# Side-chain replacements in an antibody Fv modelled against calpastatin

The target was a protein annotated as calpastatin, possibly a single domain of it. Its site was a largely helical surface, with a hydrophobic patch beside an arginine-bearing loop.

Target sequence: MKSHNLERYISAQKSVYQTALGELKSGKKQSHWMWYIFPQIQGLGYTEISKRYAIEDLEEAAEYLQHRMLGPRLILLSHVLLSLETNDAHKIFGSPDDLKLKSCMTLFSHVPGADPVFELVLKKFFNGLKDHITLKILNLQNQN

Starting Fv: VH: QITLKESGPTLVKPTQTLTLTCTVSGFNLISLLVHWIRQPPGKALEWLGVIGYVPFTVYNAAFMSRLTITKDNSKNQVVLTMNNMDPVDTATYYCARSDINNPGELYWGQGTLVTVSS VL: DIQMTQSPSSLSASVGDRVTITCKASQDIYDDVAWYQQKPGKAPKLLIYDATTRKTGVPDRFSGSGYGTDFTFTISSLQPEDIATYFCQQDYRIPWTFGQGTKLEIK

The predicted pose of the binder on its target:
């Protein structure tokens, strides 16, 4: 069995999840939580924090979505984004966190059987366009 | 106070569609998760699926081809629909609720026995 | 799917005895285990969740321990009303899976 470390997200979210939910419901991210709440594929960030909270591959992304707490939280927060009046991710997240959302939604939309909400977020905020760097990383992981 | 109650038919013929409802307190809580779980006579419990507030659904792959879980907001009910019932589907069907922020603390309904026979 | 292998399948003990039931997960599930009591014709009653947390109103004689793959449920001093079947369950990931149960009888 491949070792996974989803506990790092559980620990980080313990202090920030309710804040993140409240800020997203109000339409504006105001504090630091992006890496813990909308994780992205490994290979995009350079800092030790971004590497620690990066999703290693599609297998870990699938485990994240199947997790009793992490999966429902990501799906719920994605639906909160769909309920907002604005279509402007930059207005909600600022830069570069708006692009981190795109990367996160791209990653999780590629998990087989994933909830359609991730593609709906891409459609609403990014004209259905996916993060090409995330796709490139996933392709390289899948090749031989 | 947390309450759950299943209701629906107790007898279904093979090939018919089963519809069960679960009336649950806290129906409008954003953190609410409602699960359907069944227990065939003398056998282990089987998890069928879950529905969240907004709603979203996740199904056990073994049942997903004939299983639908929905919400009826006008009656504060969660609805289980299972097509093409067979005698092996005879079981007590439970609804249960959890909270997204404390998912281990599950609250169970009384259950309702559904018999599938000619 | 994560398999939950429970032992023993049945157990006979005297009032006042310490009773231990074990459950083994087919993969690491951290502390995401629940223990249930089920009496004939009744719904499962949650006793322990997150491996060690006693649900409100559950007597102190019931306890749970373990982390990873090996989990233990203990009744410190068996009472006559504890005659039931006991199940473990993992809720780490979907689909949730349940042990086959341990039928507990009083000698």
């Amino acid at each position: 069995m491949k070792s996974h470390n989803l506990e790092r997200y559980i620990s980080a979210q313990k202090s920030v999840y309710q804040t993140a939910l409240g800020e997203l419901k109000s339409g504006k991210k105001q504090s630091h939580w992006m890496w813990y709440i909308f994780p992205q594929i490994q290979g995009l960030g350079y800092t030790e924090i971004s590497k620690r909270y990066a999703i290693e591959d599609l297998e870990e992304a699938a485990e994240y979505l199947q997790h009793r707490m992490l999966g429902p939280r990501l799906i719920l927060l994605s639906h909160v984004l769909l309920s907002l009046e604005t279509n402007d991710a930059h207005k909600i997240f600022g830069s570069p966190d708006d692009l981190k959302l795109k990367s996160c939604m791209t990653l999780f939309s590629h998990v087989p059987g994933a909830d359609p909400v991730f593609e709906l977020v891409l459609k609403k905020f990014f004209n259905g366009l996916k993060d090409h760097i995330t796709l490139k990383i996933l392709n390289l992981q899948n090749q031989n | 106070q947390i309450t759950l109650k299943e209701s629906g038919p107790t007898l279904v013929k093979p090939t018919q569609t089963l519809t069960l409802t679960c009336t649950v307190s806290g129906f409008n809580l954003i953190s609410l998760l409602v699960h359907w779980i069944r227990q065939p006579p003398g056998k282990a419990l089987e998890w069928l699926g879950v529905i969240g507030y907004v709603p979203f659904t996740v199904y056990n792959a073994a049942f997903m081809s004939r299983l639908t879980i929905t919400k009826d907001n006008s009656k504060n009910q969660v609805v289980l629909t299972m097509n093409n019932m067979d005698p092996v589907d005879t079981a007590t069907y439970y609804c249960a609720r959890s909270d997204i922020n404390n998912p281990g603390e599950l609250y169970w309904g009384q259950g309702t026995l559904v018999t599938v026979s000619s | 799917d994560i398999q939950m292998t429970q032992s023993p399948s049945s157990l006979s003990a005297s009032v006042g005895d310490r009773v231990t039931i074990t459950c083994k997960a087919s993969q690491d599930i951290y502390d995401d285990v629940a223990w249930y009591q089920q009496k004939p014709g009744k719904a499962p009653k949650l006793l322990i969740y997150d491996a060690t947390t006693r649900k409100t109103g559950v007597p102190d004689r019931f306890s749970g321990s373990g982390y990873g793959t090996d989990f233990t449920f203990t009744i410190s001093s068996l009472q006559p009303e504890d005659i039931a079947t006991y199940f473990c369950q993992q809720d780490y990931r979907i689909p949730w899976t349940f042990g086959q149960g341990t039928k507990l009888e009083i000698k």

All structures and binding outcomes described here were computed by structure prediction, and none was measured. Residues are numbered sequentially along each chain, and antibody residues carry the prefix VH or VL.

At the start, VH I30, L33, V54, F56 and I100 covered the helical patch of target P72, I75, L76 and H79. VL D32, D50 and D91 formed salt bridges with target R68, while VL Y92 and I94 made backbone hydrogen bonds to target R68 and Q66. Each design was made from, and compared with, the best so far, called the reference.

## VL D28H

VL D28, in CDR-L1, had no steady contact with the target. With histidine there, predicted binding was far weaker, and the starting Fv remained the reference. The complex could not be modelled confidently, and the contacts did not explain the loss.

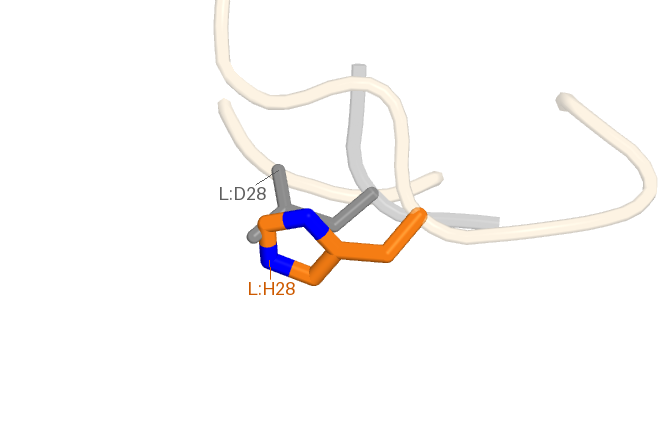
VL D28H, with the old side chain gray and the new one orange; target residues, blue in other close-ups, are too distant to be drawn. The close-ups each come from a single predicted structure, whose polar contacts are dashed; the text goes by what most predictions agree on, which may be fewer bonds.

## VH I100F

VH I100 of CDR-H3 lay against target P72, R73 and L76. The phenylalanine design ranked far worse and was set aside. No reliable binding arrangement emerged, perhaps because a rigid aromatic ring was too bulky for the space that isoleucine filled.

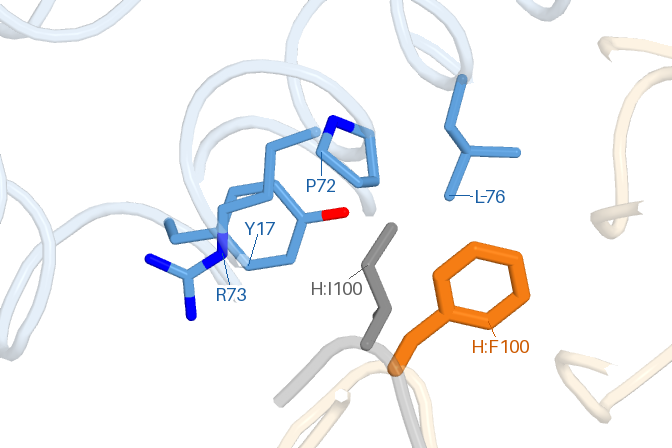
VH I100F, superposed on the reference pose, with target Y17, P72, R73 and L76.

## VL D91E

This replacement lengthened VL D91, a CDR-L3 residue that rested on target R68 and formed a salt bridge with it. The result was a large predicted loss, with the Fv's placement uncertain. Because the charge was preserved, the position probably depended on aspartate's shorter reach, and D91 was kept.

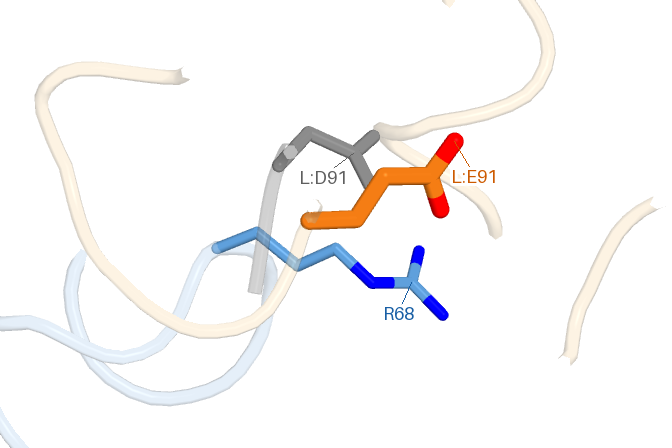
VL D91E beside target R68.

## VH N101D

In CDR-H3, VH N101 hydrogen-bonded to target R73. The aspartate design was predicted to bind far more weakly and was dropped. An acid might seem a good partner for arginine, but no dependable complex was obtained. Partly burying a charge, or losing the amide's hydrogen-bond donor, may have been costly.

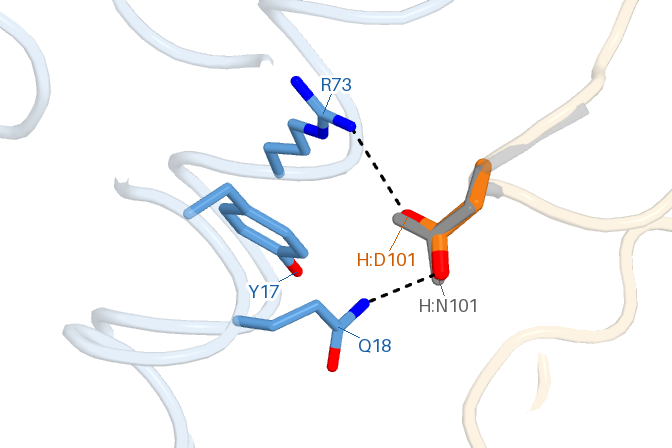
VH N101D with target Y17, Q18 and R73.

## VH T57A and VL Y92F

VH T57 in CDR-H2 only grazed target D115, whereas VL Y92 in CDR-L3 leaned on target H67 and shared a backbone hydrogen bond with R68. Replacing both gave far weaker predicted binding, so neither change was retained. The new contacts were uncertain. Each replacement removed a hydroxyl group, but their effects could not be separated.

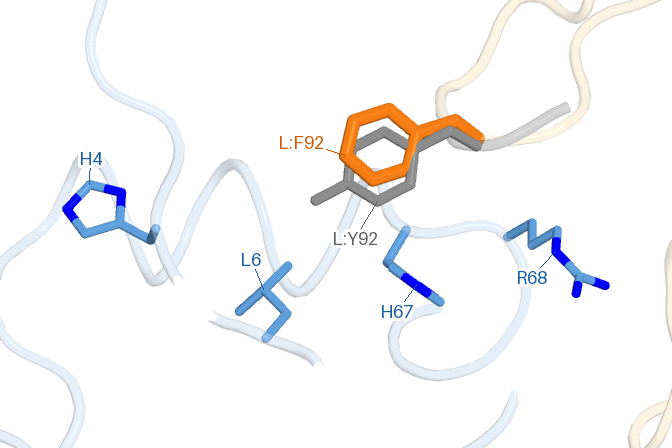
VL Y92F with target H4, L6, H67 and R68.

## VL R93N

VL R93, also in CDR-L3, lay alongside target Q66. Asparagine ranked far worse, leaving the reference unchanged. The Fv could not be positioned reliably, and the shorter side chain may have lacked the reach to cover Q66.

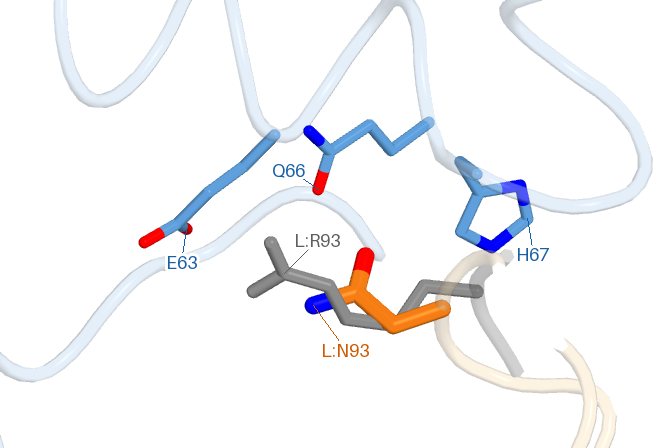
VL R93N, superposed on the reference pose, with target E63, Q66 and H67.

## VH L32I and VH F56W

VH L32 in CDR-H1 made no persistent target contact, while VH F56 in CDR-H2 sat on target P72 and I75. The design carrying both replacements was predicted to bind more tightly and became the reference.

VH I32 likewise had no steady partner, and VH W56 still covered P72 and I75. Elsewhere, VH V54 lost contact with target L76, and VH N101 lost its hydrogen bond to target R73. The broader indole ring may have covered the hydrophobic patch better, although neither replacement was tested alone.

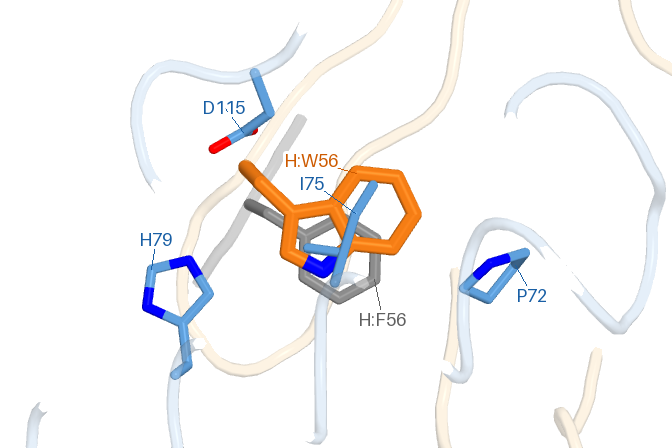
VH F56W with target P72, I75, H79 and D115.

## VH L33V

VH L33 of CDR-H1 touched target P72. Shortening it to valine brought a large predicted loss, and leucine stayed. No trustworthy interface was modelled. Valine is also hydrophobic, but it branches nearer the backbone and may have fallen short of the proline ring.

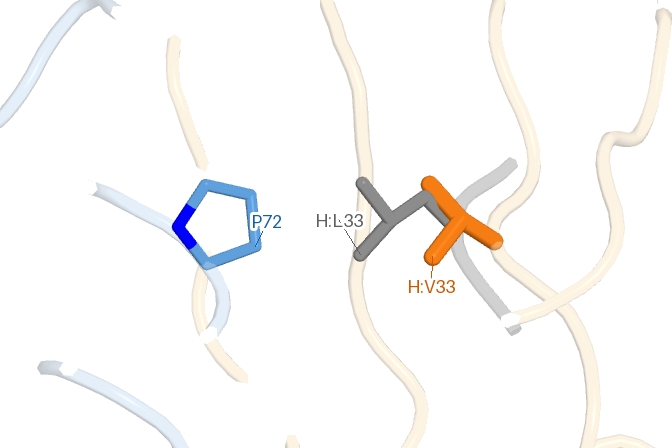
VH L33V, superposed on the reference pose, with target P72.

## VH I100D and VL Y30G

In the reference, VH I100 contacted target P72 and R73. VL Y30, in CDR-L1, rested against target E7 and hydrogen-bonded to target N5 and the backbone of H4. The double replacement was predicted to bind far worse and was discarded, its binding mode unresolved. A charge on the hydrophobic patch, removal of the tyrosine side chain, or both could have been responsible.

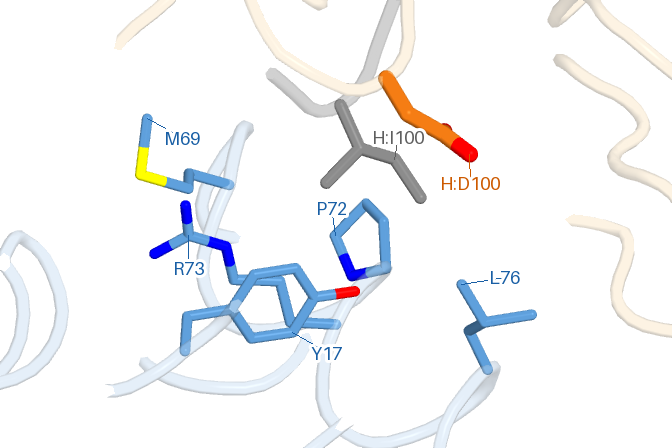
VH I100D, superposed on the reference pose, with target Y17, M69, P72, R73 and L76.

## VH I100E

Here VH I100, against target P72 and R73, was replaced on its own. Predicted binding was far weaker with glutamate, and the reference stood. No confident complex formed despite the nearby positive charge of R73. Together with the phenylalanine design, this suggested a need for a medium-sized aliphatic side chain.

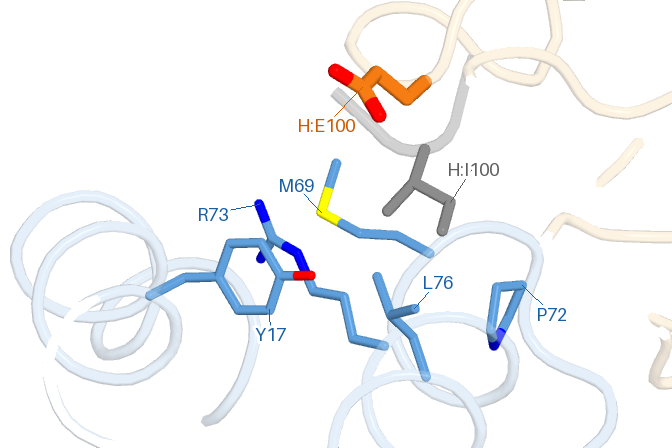
VH I100E, superposed on the reference pose, with target Y17, M69, P72, R73 and L76.

## VL D32G

VL D32 in CDR-L1 lay against target R68 and formed a salt bridge with it. Removing its side chain produced a predicted gain, and this design became the reference.

VL G32 only brushed R68, and VL D91 kept its salt bridge but no longer packed against that arginine. VH P55 gained packing and a backbone hydrogen bond with target H79, while VH N101 exchanged a hydrogen bond to target Q18 for one to R73. With other acids already around R68, this one may have been dispensable, and its removal may have let the Fv settle better on the helix.

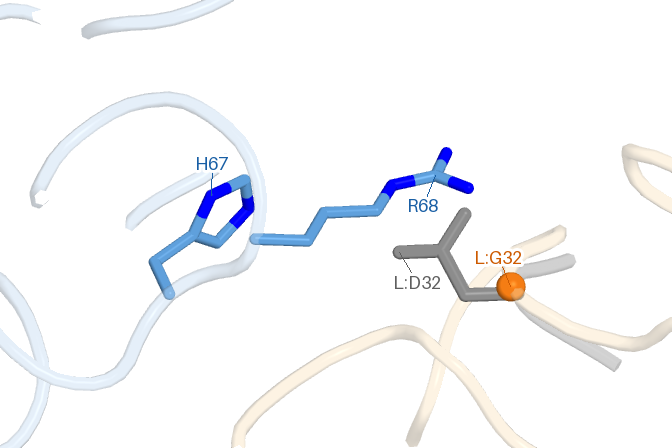
VL D32G with target H67 and R68.

## VL D91R

This replacement reversed the charge of VL D91, still salt-bridged to target R68. The design ranked far worse and was not pursued. Its interface was uncertain, but a long, positive side chain would be expected to crowd and repel R68. Along with the glutamate result, this pointed to a preference for a short acid.

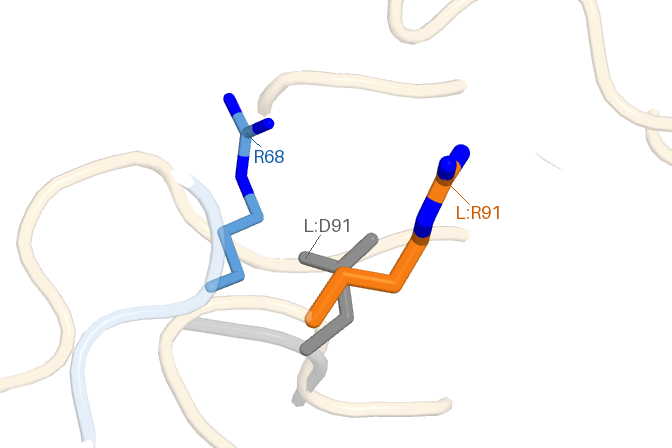
VL D91R beside target R68.

## VH I30P

VH I30 of CDR-H1 rested on target L76. Proline caused a large predicted loss, so isoleucine was retained. VH P30 still touched L76 and VL D91 regained its packing against target R68, but VH P55 lost both its hydrogen bond and its packing with target H79. Proline's constrained backbone may have shifted CDR-H1 and the neighbouring CDR-H2.

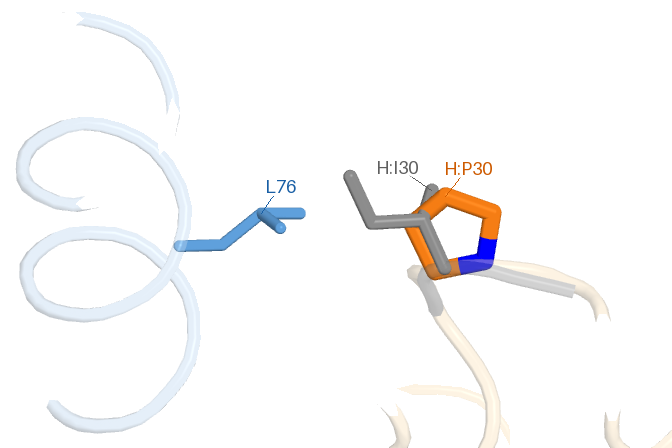
VH I30P beside target L76.

## VL D50E

VL D50, in CDR-L2, formed a salt bridge with target R68. With glutamate, predicted binding was essentially unchanged, and the reference was kept. VL E50 had no steady target contact, which suggested that this salt bridge mattered little, in contrast to the sensitivity of VL D91 to the same lengthening.

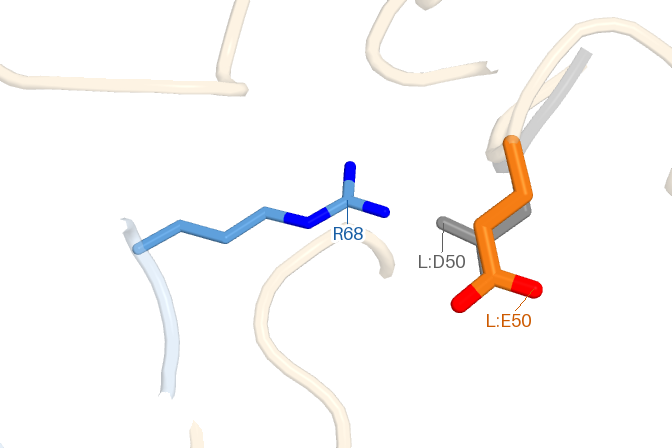
VL D50E with target R68.

## VH W56F and VL W96L

VH W56 now covered target P72, I75 and D115, whereas VL W96 in CDR-L3 made no lasting target contact. With both tryptophans replaced, the Fv was predicted to bind far more weakly, and neither change was adopted. The complex could not be placed with confidence. Phenylalanine at VH 56 had supported an interface in the starting Fv, so VL W96 may have helped to brace the binding loops, but this design did not isolate either effect.

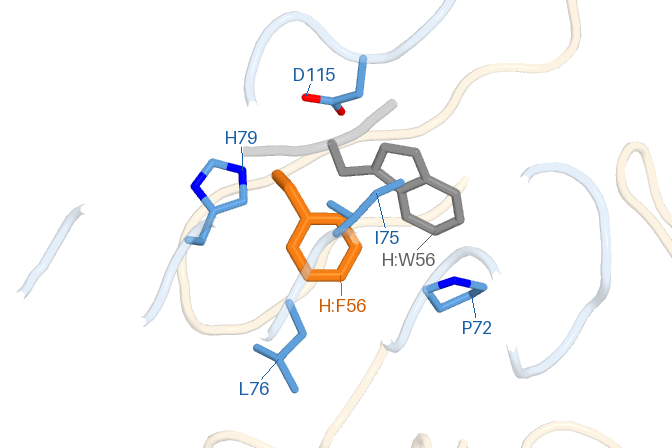
VH W56F with target P72, I75, L76, H79 and D115.

## VL V33F

VL V33 in CDR-L1 had no regular partner on the target. The phenylalanine design ranked better and became the reference. VL F33 made no steady target contact either, so the contacts did not account for the gain. An indirect effect on the packing beneath CDR-L1 was one possibility.

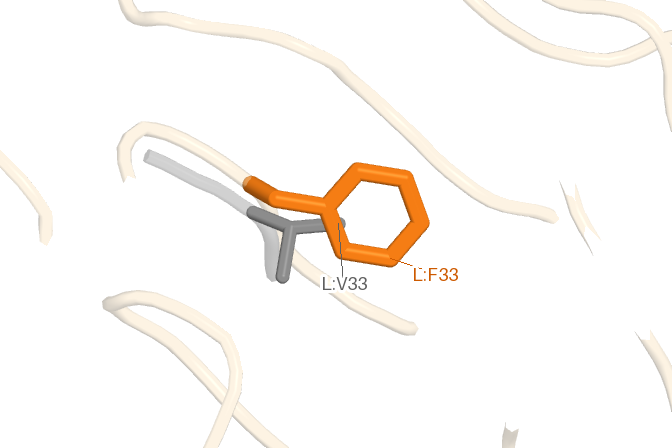
VL V33F, with no target residue near enough to be drawn.

## VH L32I, VH F56W, VL D32G and VL V33F combined

The best design overall carried these four replacements. It ranked far better than the starting Fv, and its interface was predicted with confidence.

Final Fv: VH: QITLKESGPTLVKPTQTLTLTCTVSGFNLISILVHWIRQPPGKALEWLGVIGYVPWTVYNAAFMSRLTITKDNSKNQVVLTMNNMDPVDTATYYCARSDINNPGELYWGQGTLVTVSS VL: DIQMTQSPSSLSASVGDRVTITCKASQDIYDGFAWYQQKPGKAPKLLIYDATTRKTGVPDRFSGSGYGTDFTFTISSLQPEDIATYFCQQDYRIPWTFGQGTKLEIK

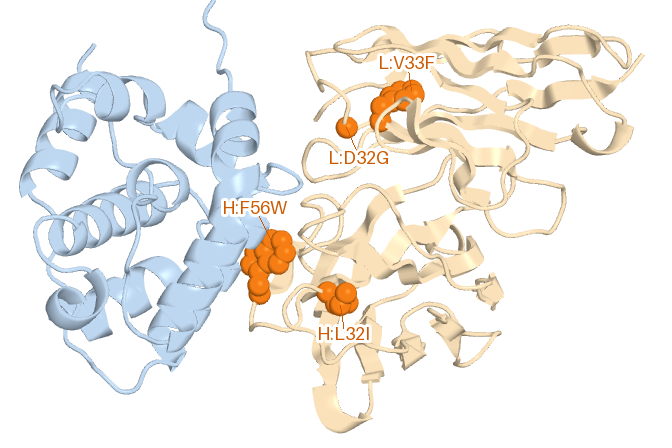
The whole final complex, with the target pale blue, the Fv pale orange and side chains that differ from the start as orange spheres.

## What the predictions favored against this target

On the helix bearing target P72, I75, L76 and H79, the predictions favored closely fitted hydrophobic side chains: isoleucine at VH 30 and 100, leucine at VH 33 and a large aromatic at VH 56, where tryptophan was favored together with VH I32. In the final model, VH V54 and P55 met target H79, the neutral amide of VH N101 engaged target Y17 and R73, and VH P103 lay over target R68 and M69.

Around target R68, they favored a short acid at VL 91. VL D31 and D50 also formed salt bridges with R68 in the final model, but VL 50 tolerated glutamate and VL 32 did better as glycine, so not every salt bridge was worth keeping. VL Y92, R93 and I94 held target Q66 to R68 through packing and backbone hydrogen bonds, and VL Y30 covered target E7.

The predictions argued against an acid or an aromatic ring at VH 100, an acid at VH 101, proline at VH 30, shorter side chains at VH 33 and VL 93, and a longer or positive one at VL 91. Positions without steady target contact also mattered: histidine was disfavored at VL 28, whereas phenylalanine was favored at VL 33.